Student: The target is a DUF4258 domain-containing protein from the Terrabacteria group: MNMKTVKKALMTSKVTIGEHAKDRMAKRGYTRKDLISCIMTGSIVEHQIRKGKPCLLIEGQDLDELPIAMVIGHDLKPGYLKVVTVMPPLKGKFKRVI

The starting nanobody, numbered sequentially, is: QLQLVESGGGLVQAGGSLRLSCTASGSSAPGGWFRQGPGKEREFVAYIFSIPGRTYYADSVKGRFTISRDNAKNTLYLQMNSLKSEDTAVYYCAAFRFEDGEIISVWGKGTRVTVSS

All structures and outcomes here are computed predictions, not measurements.

Is the nanobody's F98V variant worth synthesizing for tighter binding?

Tutor: No, it is predicted to bind worse. Binder Phe98 rests against target Arg32 and Ile36. The smaller valine may cover that helix less well in this design, but the candidate yields no reliable pose to check.

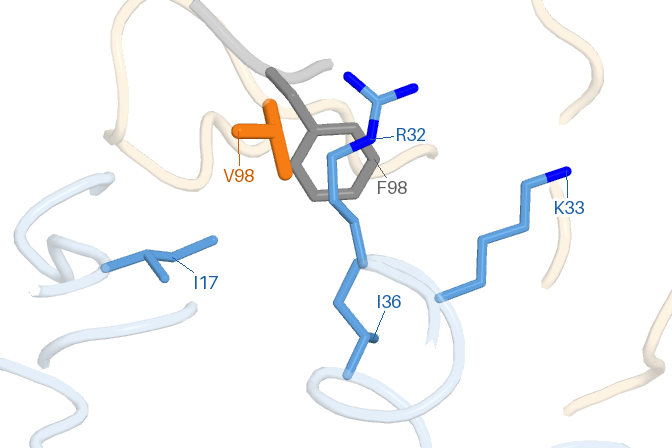
F98V, with the old side chain gray, the new one orange, and target Ile17, Arg32, Lys33 and Ile36 blue. In every panel, a dashed line is a polar contact in that particular model; the text counts only contacts that most of the models share.

Student: Does Y47L with S105Y make a poorer binder than the starting design?

Tutor: Yes, far poorer in the prediction. Binder Tyr47 lies against target Met40, while binder Ser105 hydrogen-bonds to the backbone of target Leu10 and Met11. Tyrosine may be too bulky there, though the new pose is uncertain and neither mutation is isolated.

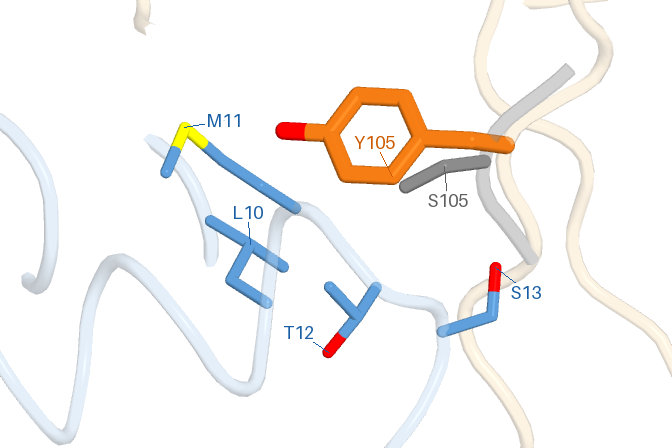
S105Y beside target Leu10, Met11 and Ser13.

Student: Does P52F strengthen binding?

Tutor: No, predicted binding is about the same. Binder Pro52 sits against target Leu63, and phenylalanine only grazes that residue and neighboring Asp64, so the larger ring apparently adds little.

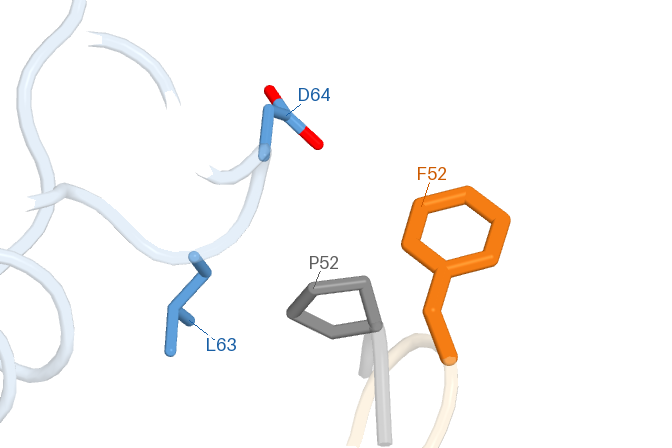
P52F with target Leu63 and Asp64.

Student: True or false: F49S with F98T would favor binding.

Tutor: False; the pair is predicted to weaken it. Both binder rings touch target Ile36, and Phe49 also reaches target Lys33 and Leu63. Small polar replacements may sacrifice that packing, but their placement is unresolved.

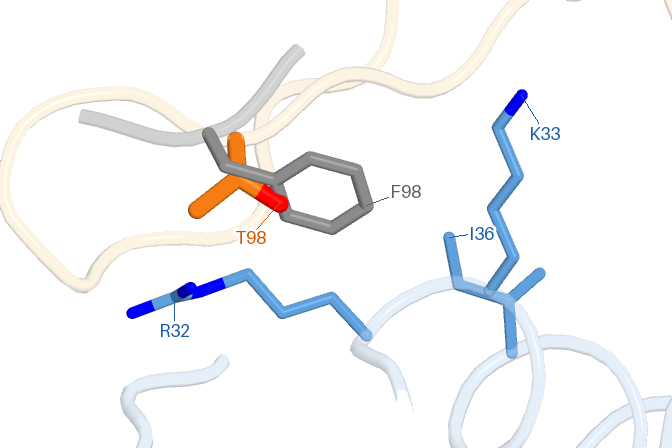
F98T with target Arg32, Lys33 and Ile36.

Student: Is F96V worth making?

Tutor: No, it is expected to bind far worse. Binder Phe96 nestles among target Leu10, Ile36 and Met40. No dependable pose emerges, but valine is plausibly too short to span this hydrophobic patch.

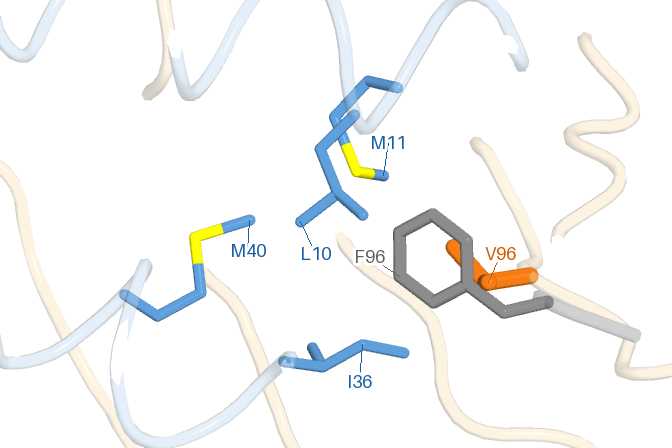
F96V with target Leu10, Met11, Ile36 and Met40.

Student: Does F49N with E102I give a poorer binder?

Tutor: No, a better one by prediction, and it becomes the working design. Binder Asn49 gives up the ring's packing and brushes target Ser37, Asp62 and Glu65. Binder Ile102 loses glutamate's salt bridge to target Lys77 and makes only light contacts. Elsewhere, binder Phe34 gains target Met40 as binder Phe96 loses it, and binder Tyr56 switches its hydrogen bond from target Ser37 to Gln61. The benefit may lie in this resettling; neither mutation can be credited alone.

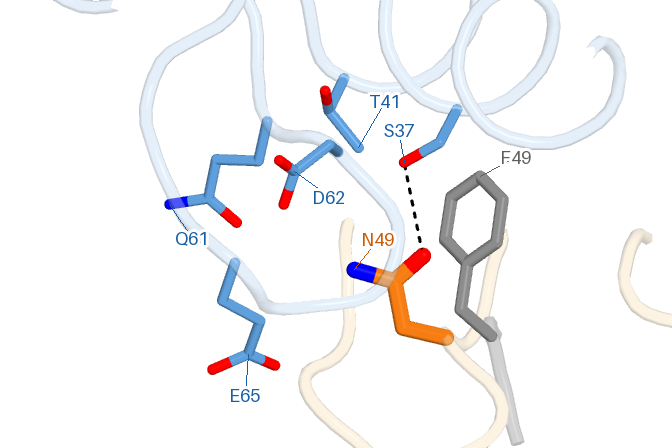
F49N with target Ser37, Gln61, Asp62 and Glu65.

Student: Does F98H with I102L improve on that working design?

Tutor: No, computed binding weakens. Binder Phe98 now contacts target Ile17, Arg32, Lys33 and Ile36, while binder Ile102 skims the strand around target Thr16. Histidine's polarity may suit the isoleucines poorly, but without a trustworthy pose either mutation could be responsible.

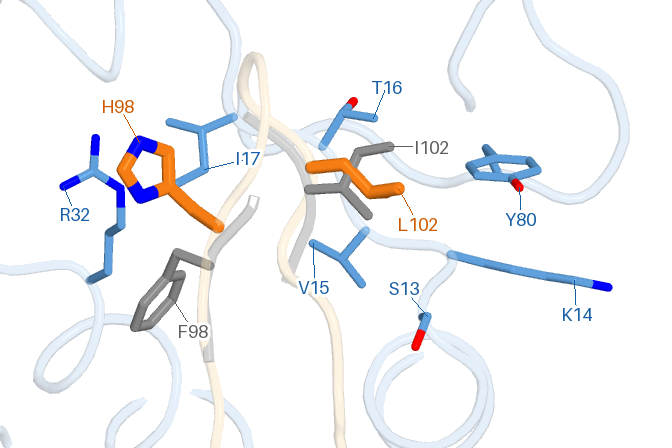
I102L and F98H with target Val15, Thr16, Ile17 and Arg32.

Student: True or false: F98Q with I103H would help.

Tutor: False; predicted binding falls sharply. Binder Ile103 fits against target Leu10, Val15, Ile17 and Ile36, and pairs backbones with that valine. Both mutations put polar groups into hydrophobic surroundings, a likely cost, though the new arrangement is uncertain.

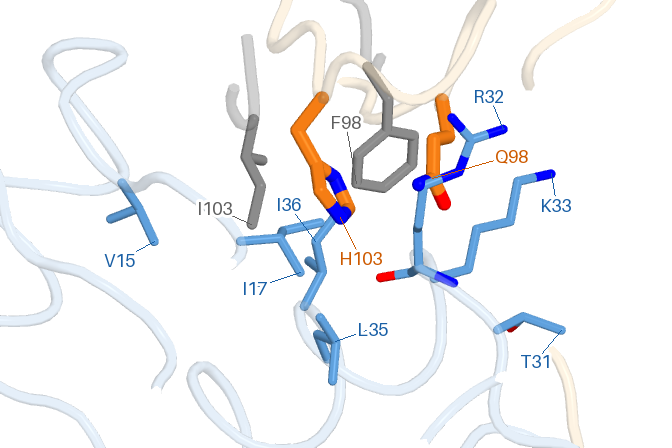
I103H and F98Q with target Val15, Ile17, Arg32 and Ile36.

Student: Would Y47T be worth synthesizing?

Tutor: Probably not; modelled binding looks unchanged. Binder Tyr47 leans on target Met40, whereas threonine just grazes target Leu63. The ring seems dispensable here.

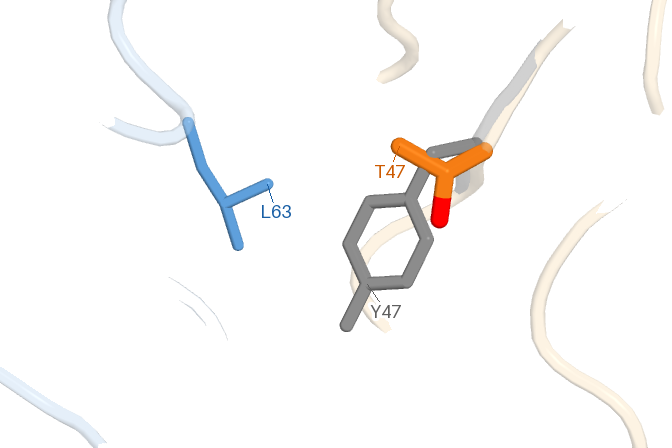
Y47T with target Leu63.

Student: Is the candidate with F96D and G101S a poorer binder?

Tutor: Yes, it is predicted to be far poorer, with no reliable pose. Aspartate would put charge where binder Phe96 meets target Leu10 and Ile36. Serine might also disturb the backbone hydrogen bond between binder Gly101 and target Ile17.

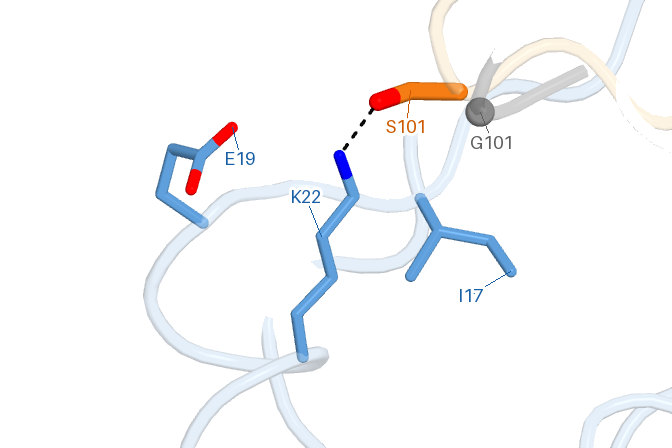
G101S with target Ile17, Glu19 and Lys22.

Student: Does F98V with S105A bring stronger binding?

Tutor: Yes, stronger binding is predicted, and both mutations join the working design. Binder Val98 keeps target Ile17 and Arg32 but releases Lys33 and Ile36. Binder Ala105 loses serine's hydrogen bond to target Leu10, yet retains the packing against target Met11 and the backbone bond to Ser13. Alanine may suit that methionine better. F98V alone hurts the starting design, so S105A may supply the gain, but the intervening mutations could also change how valine fits.

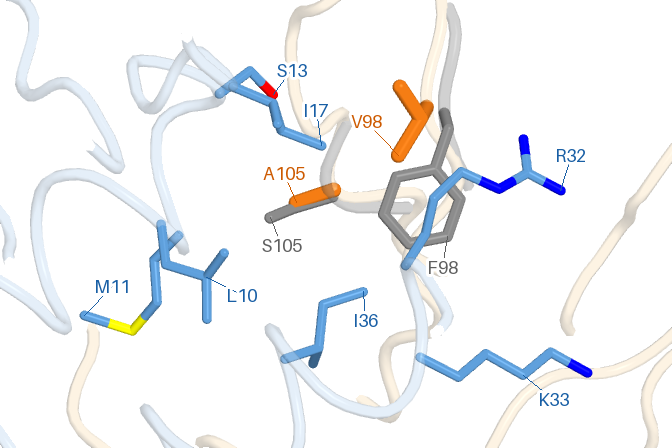
S105A and F98V with target Leu10, Met11, Ser13, Ile17 and Arg32.

Student: True or false: F96T would favor binding.

Tutor: False; a large loss is predicted. Threonine removes the binder's ring from target Leu10 and Ile36, and the pose becomes uncertain. Together with the valine result, this suggests the site needs a large hydrophobic side chain.

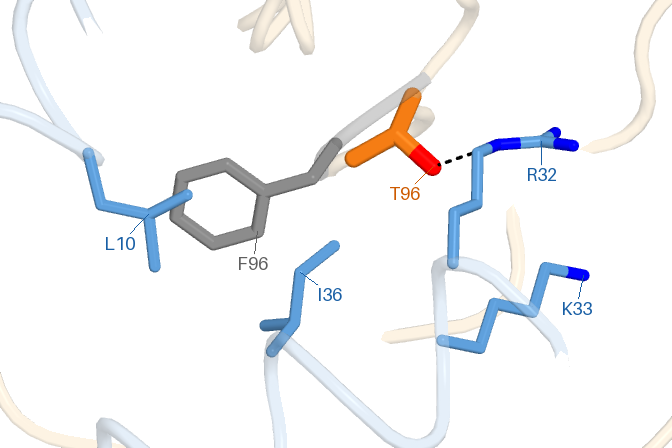
F96T with target Leu10, Arg32, Lys33 and Ile36.

Student: Is D100N worth making?

Tutor: Probably not; predicted binding stays level. Neither residue at binder position 100 holds a steady target contact, so the charge seems to matter little.

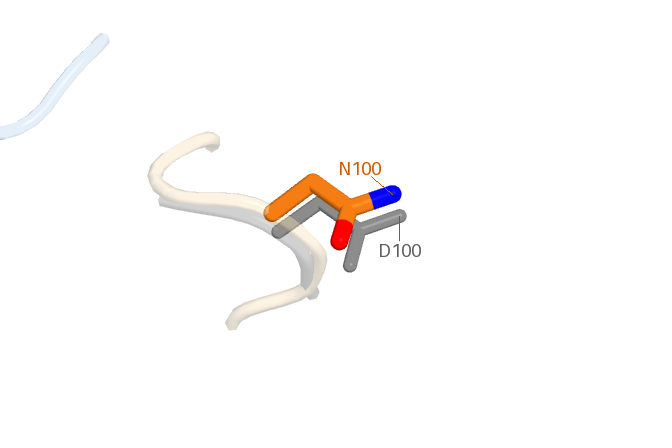
D100N, with no target residue close enough to draw.

Student: Does P30I with V98T make a poorer binder?

Tutor: Yes, according to the prediction. Binder position 30 has no stable contact either way, while Thr98 only brushes target Ile17 and Arg32, where valine packs. That looser, more polar contact may explain the loss, though P30I could contribute.

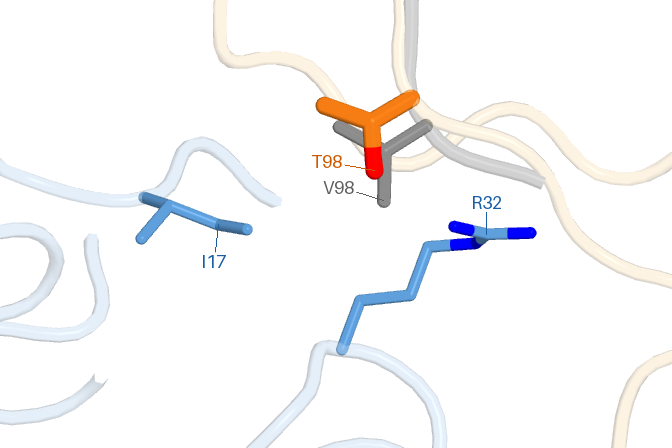
V98T with target Ile17 and Arg32.

Student: Does A29D tighten binding?

Tutor: No, computed binding roughly matches the working design. Binder Ala29 has no lasting contact, and aspartate adds a salt bridge to target Lys33. Perhaps the attraction only repays the cost of shedding water.

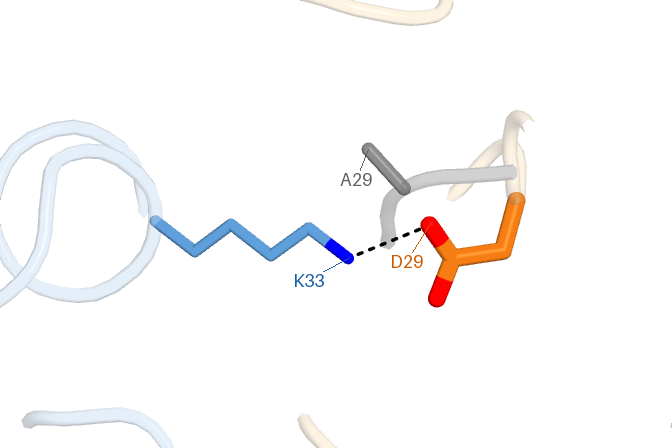
A29D with target Lys33.

Student: True or false: S50D would favor binding.

Tutor: True, by a large predicted margin, and it enters the working design. Binder Ser50 scarcely reaches target Leu63, whereas Asp50 lies against target Lys33 and forms a salt bridge with it. The pose shifts: binder Phe44, Tyr47 and Tyr56 gain packing against target Thr41, Ile36 and Ser37, respectively. Binder Tyr47 leaves target Met40 and Thr41, and binder Glu41 loses its bridge to target Lys8. Since A29D reaches Lys33 without benefit, the new seating probably matters alongside the charge.

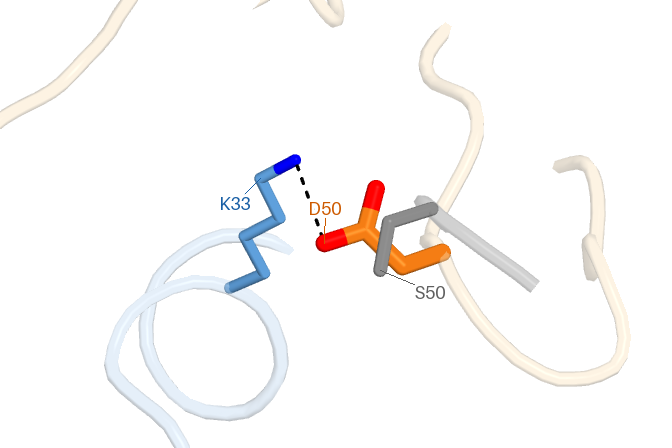
S50D with target Lys33.

Student: Is S28G with P52G worth synthesizing?

Tutor: No, it is expected to bind far worse. Neither binder position steadily touches the target now, before or after mutation. Yet binder Asp50 loses its packing against target Lys33, and binder Tyr47 returns to target Met40 and Thr41. The glycines may loosen loops that support the shifted pose.

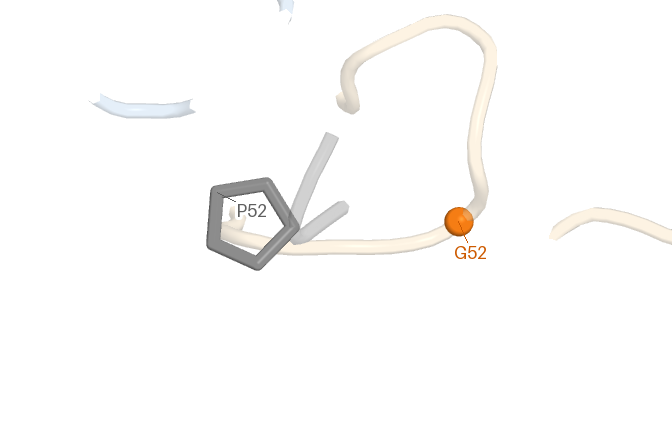
P52G, with no target residue near enough to show.

Student: Is G31M a poorer binder?

Tutor: Yes, far poorer as modelled. Neither glycine nor methionine makes a stable target contact, so direct contacts don't explain it. Binder Phe96 loses a backbone hydrogen bond to target Arg32, and binder Phe44 and Tyr56 lose their recently gained packing, although other contacts form. Added bulk may reshape the loop.

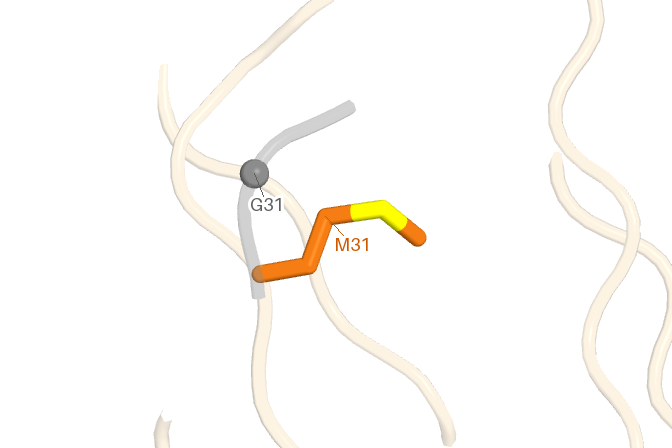
G31M, with no target residue within drawing distance.

Student: Does G101Y with I103V strengthen binding?

Tutor: No, predicted binding drops steeply. Binder Gly101 and Ile103 pair backbones with target Ile17 and Val15. Tyrosine could strain that pairing and valine could thin the hydrophobic packing, but their effects aren't separated and no credible pose emerges.

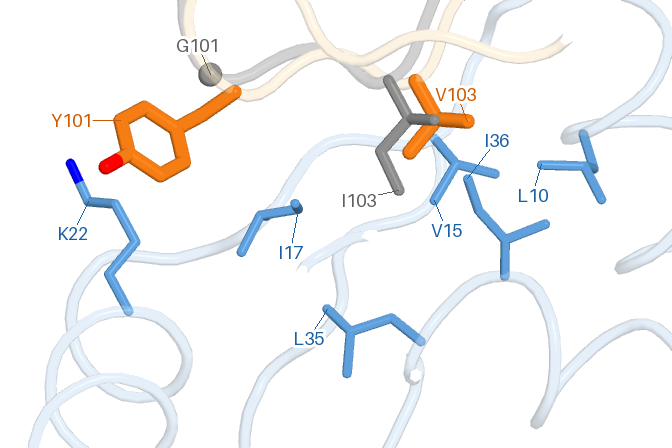
I103V and G101Y with target Leu10, Val15, Ile17 and Lys22.

Student: Which design comes out best?

Tutor: The one carrying F49N, S50D, F98V, E102I and S105A, predicted to bind far better than the start, with a confidently modelled interface: QLQLVESGGGLVQAGGSLRLSCTASGSSAPGGWFRQGPGKEREFVAYINDIPGRTYYADSVKGRFTISRDNAKNTLYLQMNSLKSEDTAVYYCAAFRVEDGIIIAVWGKGTRVTVSS

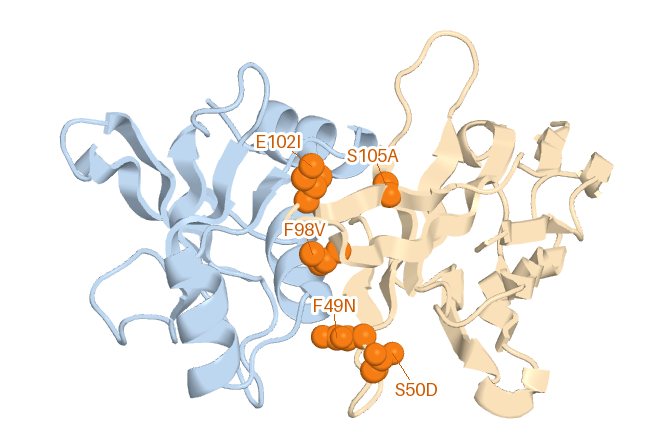
The final complex, with the target pale blue, the binder pale orange and the changed side chains as orange spheres.

Student: What does this target want from a binder?

Tutor: The predictions favor a hydrophobic center, with binder Phe96 and Ile103 covering target Leu10, Val15, Ile17 and Ile36. Binder Gly101 and Ile103 pair with the target strand, while binder Phe34, Trp107 and a small Ala105 surround target Met11. Binder position 98 does best when nonpolar, with its preferred size depending on context.

Around that center, they favor matched polar groups: binder Asp50 against target Lys33, binder Asn49 hydrogen-bonding to target Asp34, and binder Arg54 bridging to target Asp62 and Glu65.

They argue against shrinking binder Phe96 or enlarging Gly31. Less certainly, because those mutations come in pairs, they also disfavor bulk at binder positions 101 and 105, polarity at 103, and glycines at 28 and 52.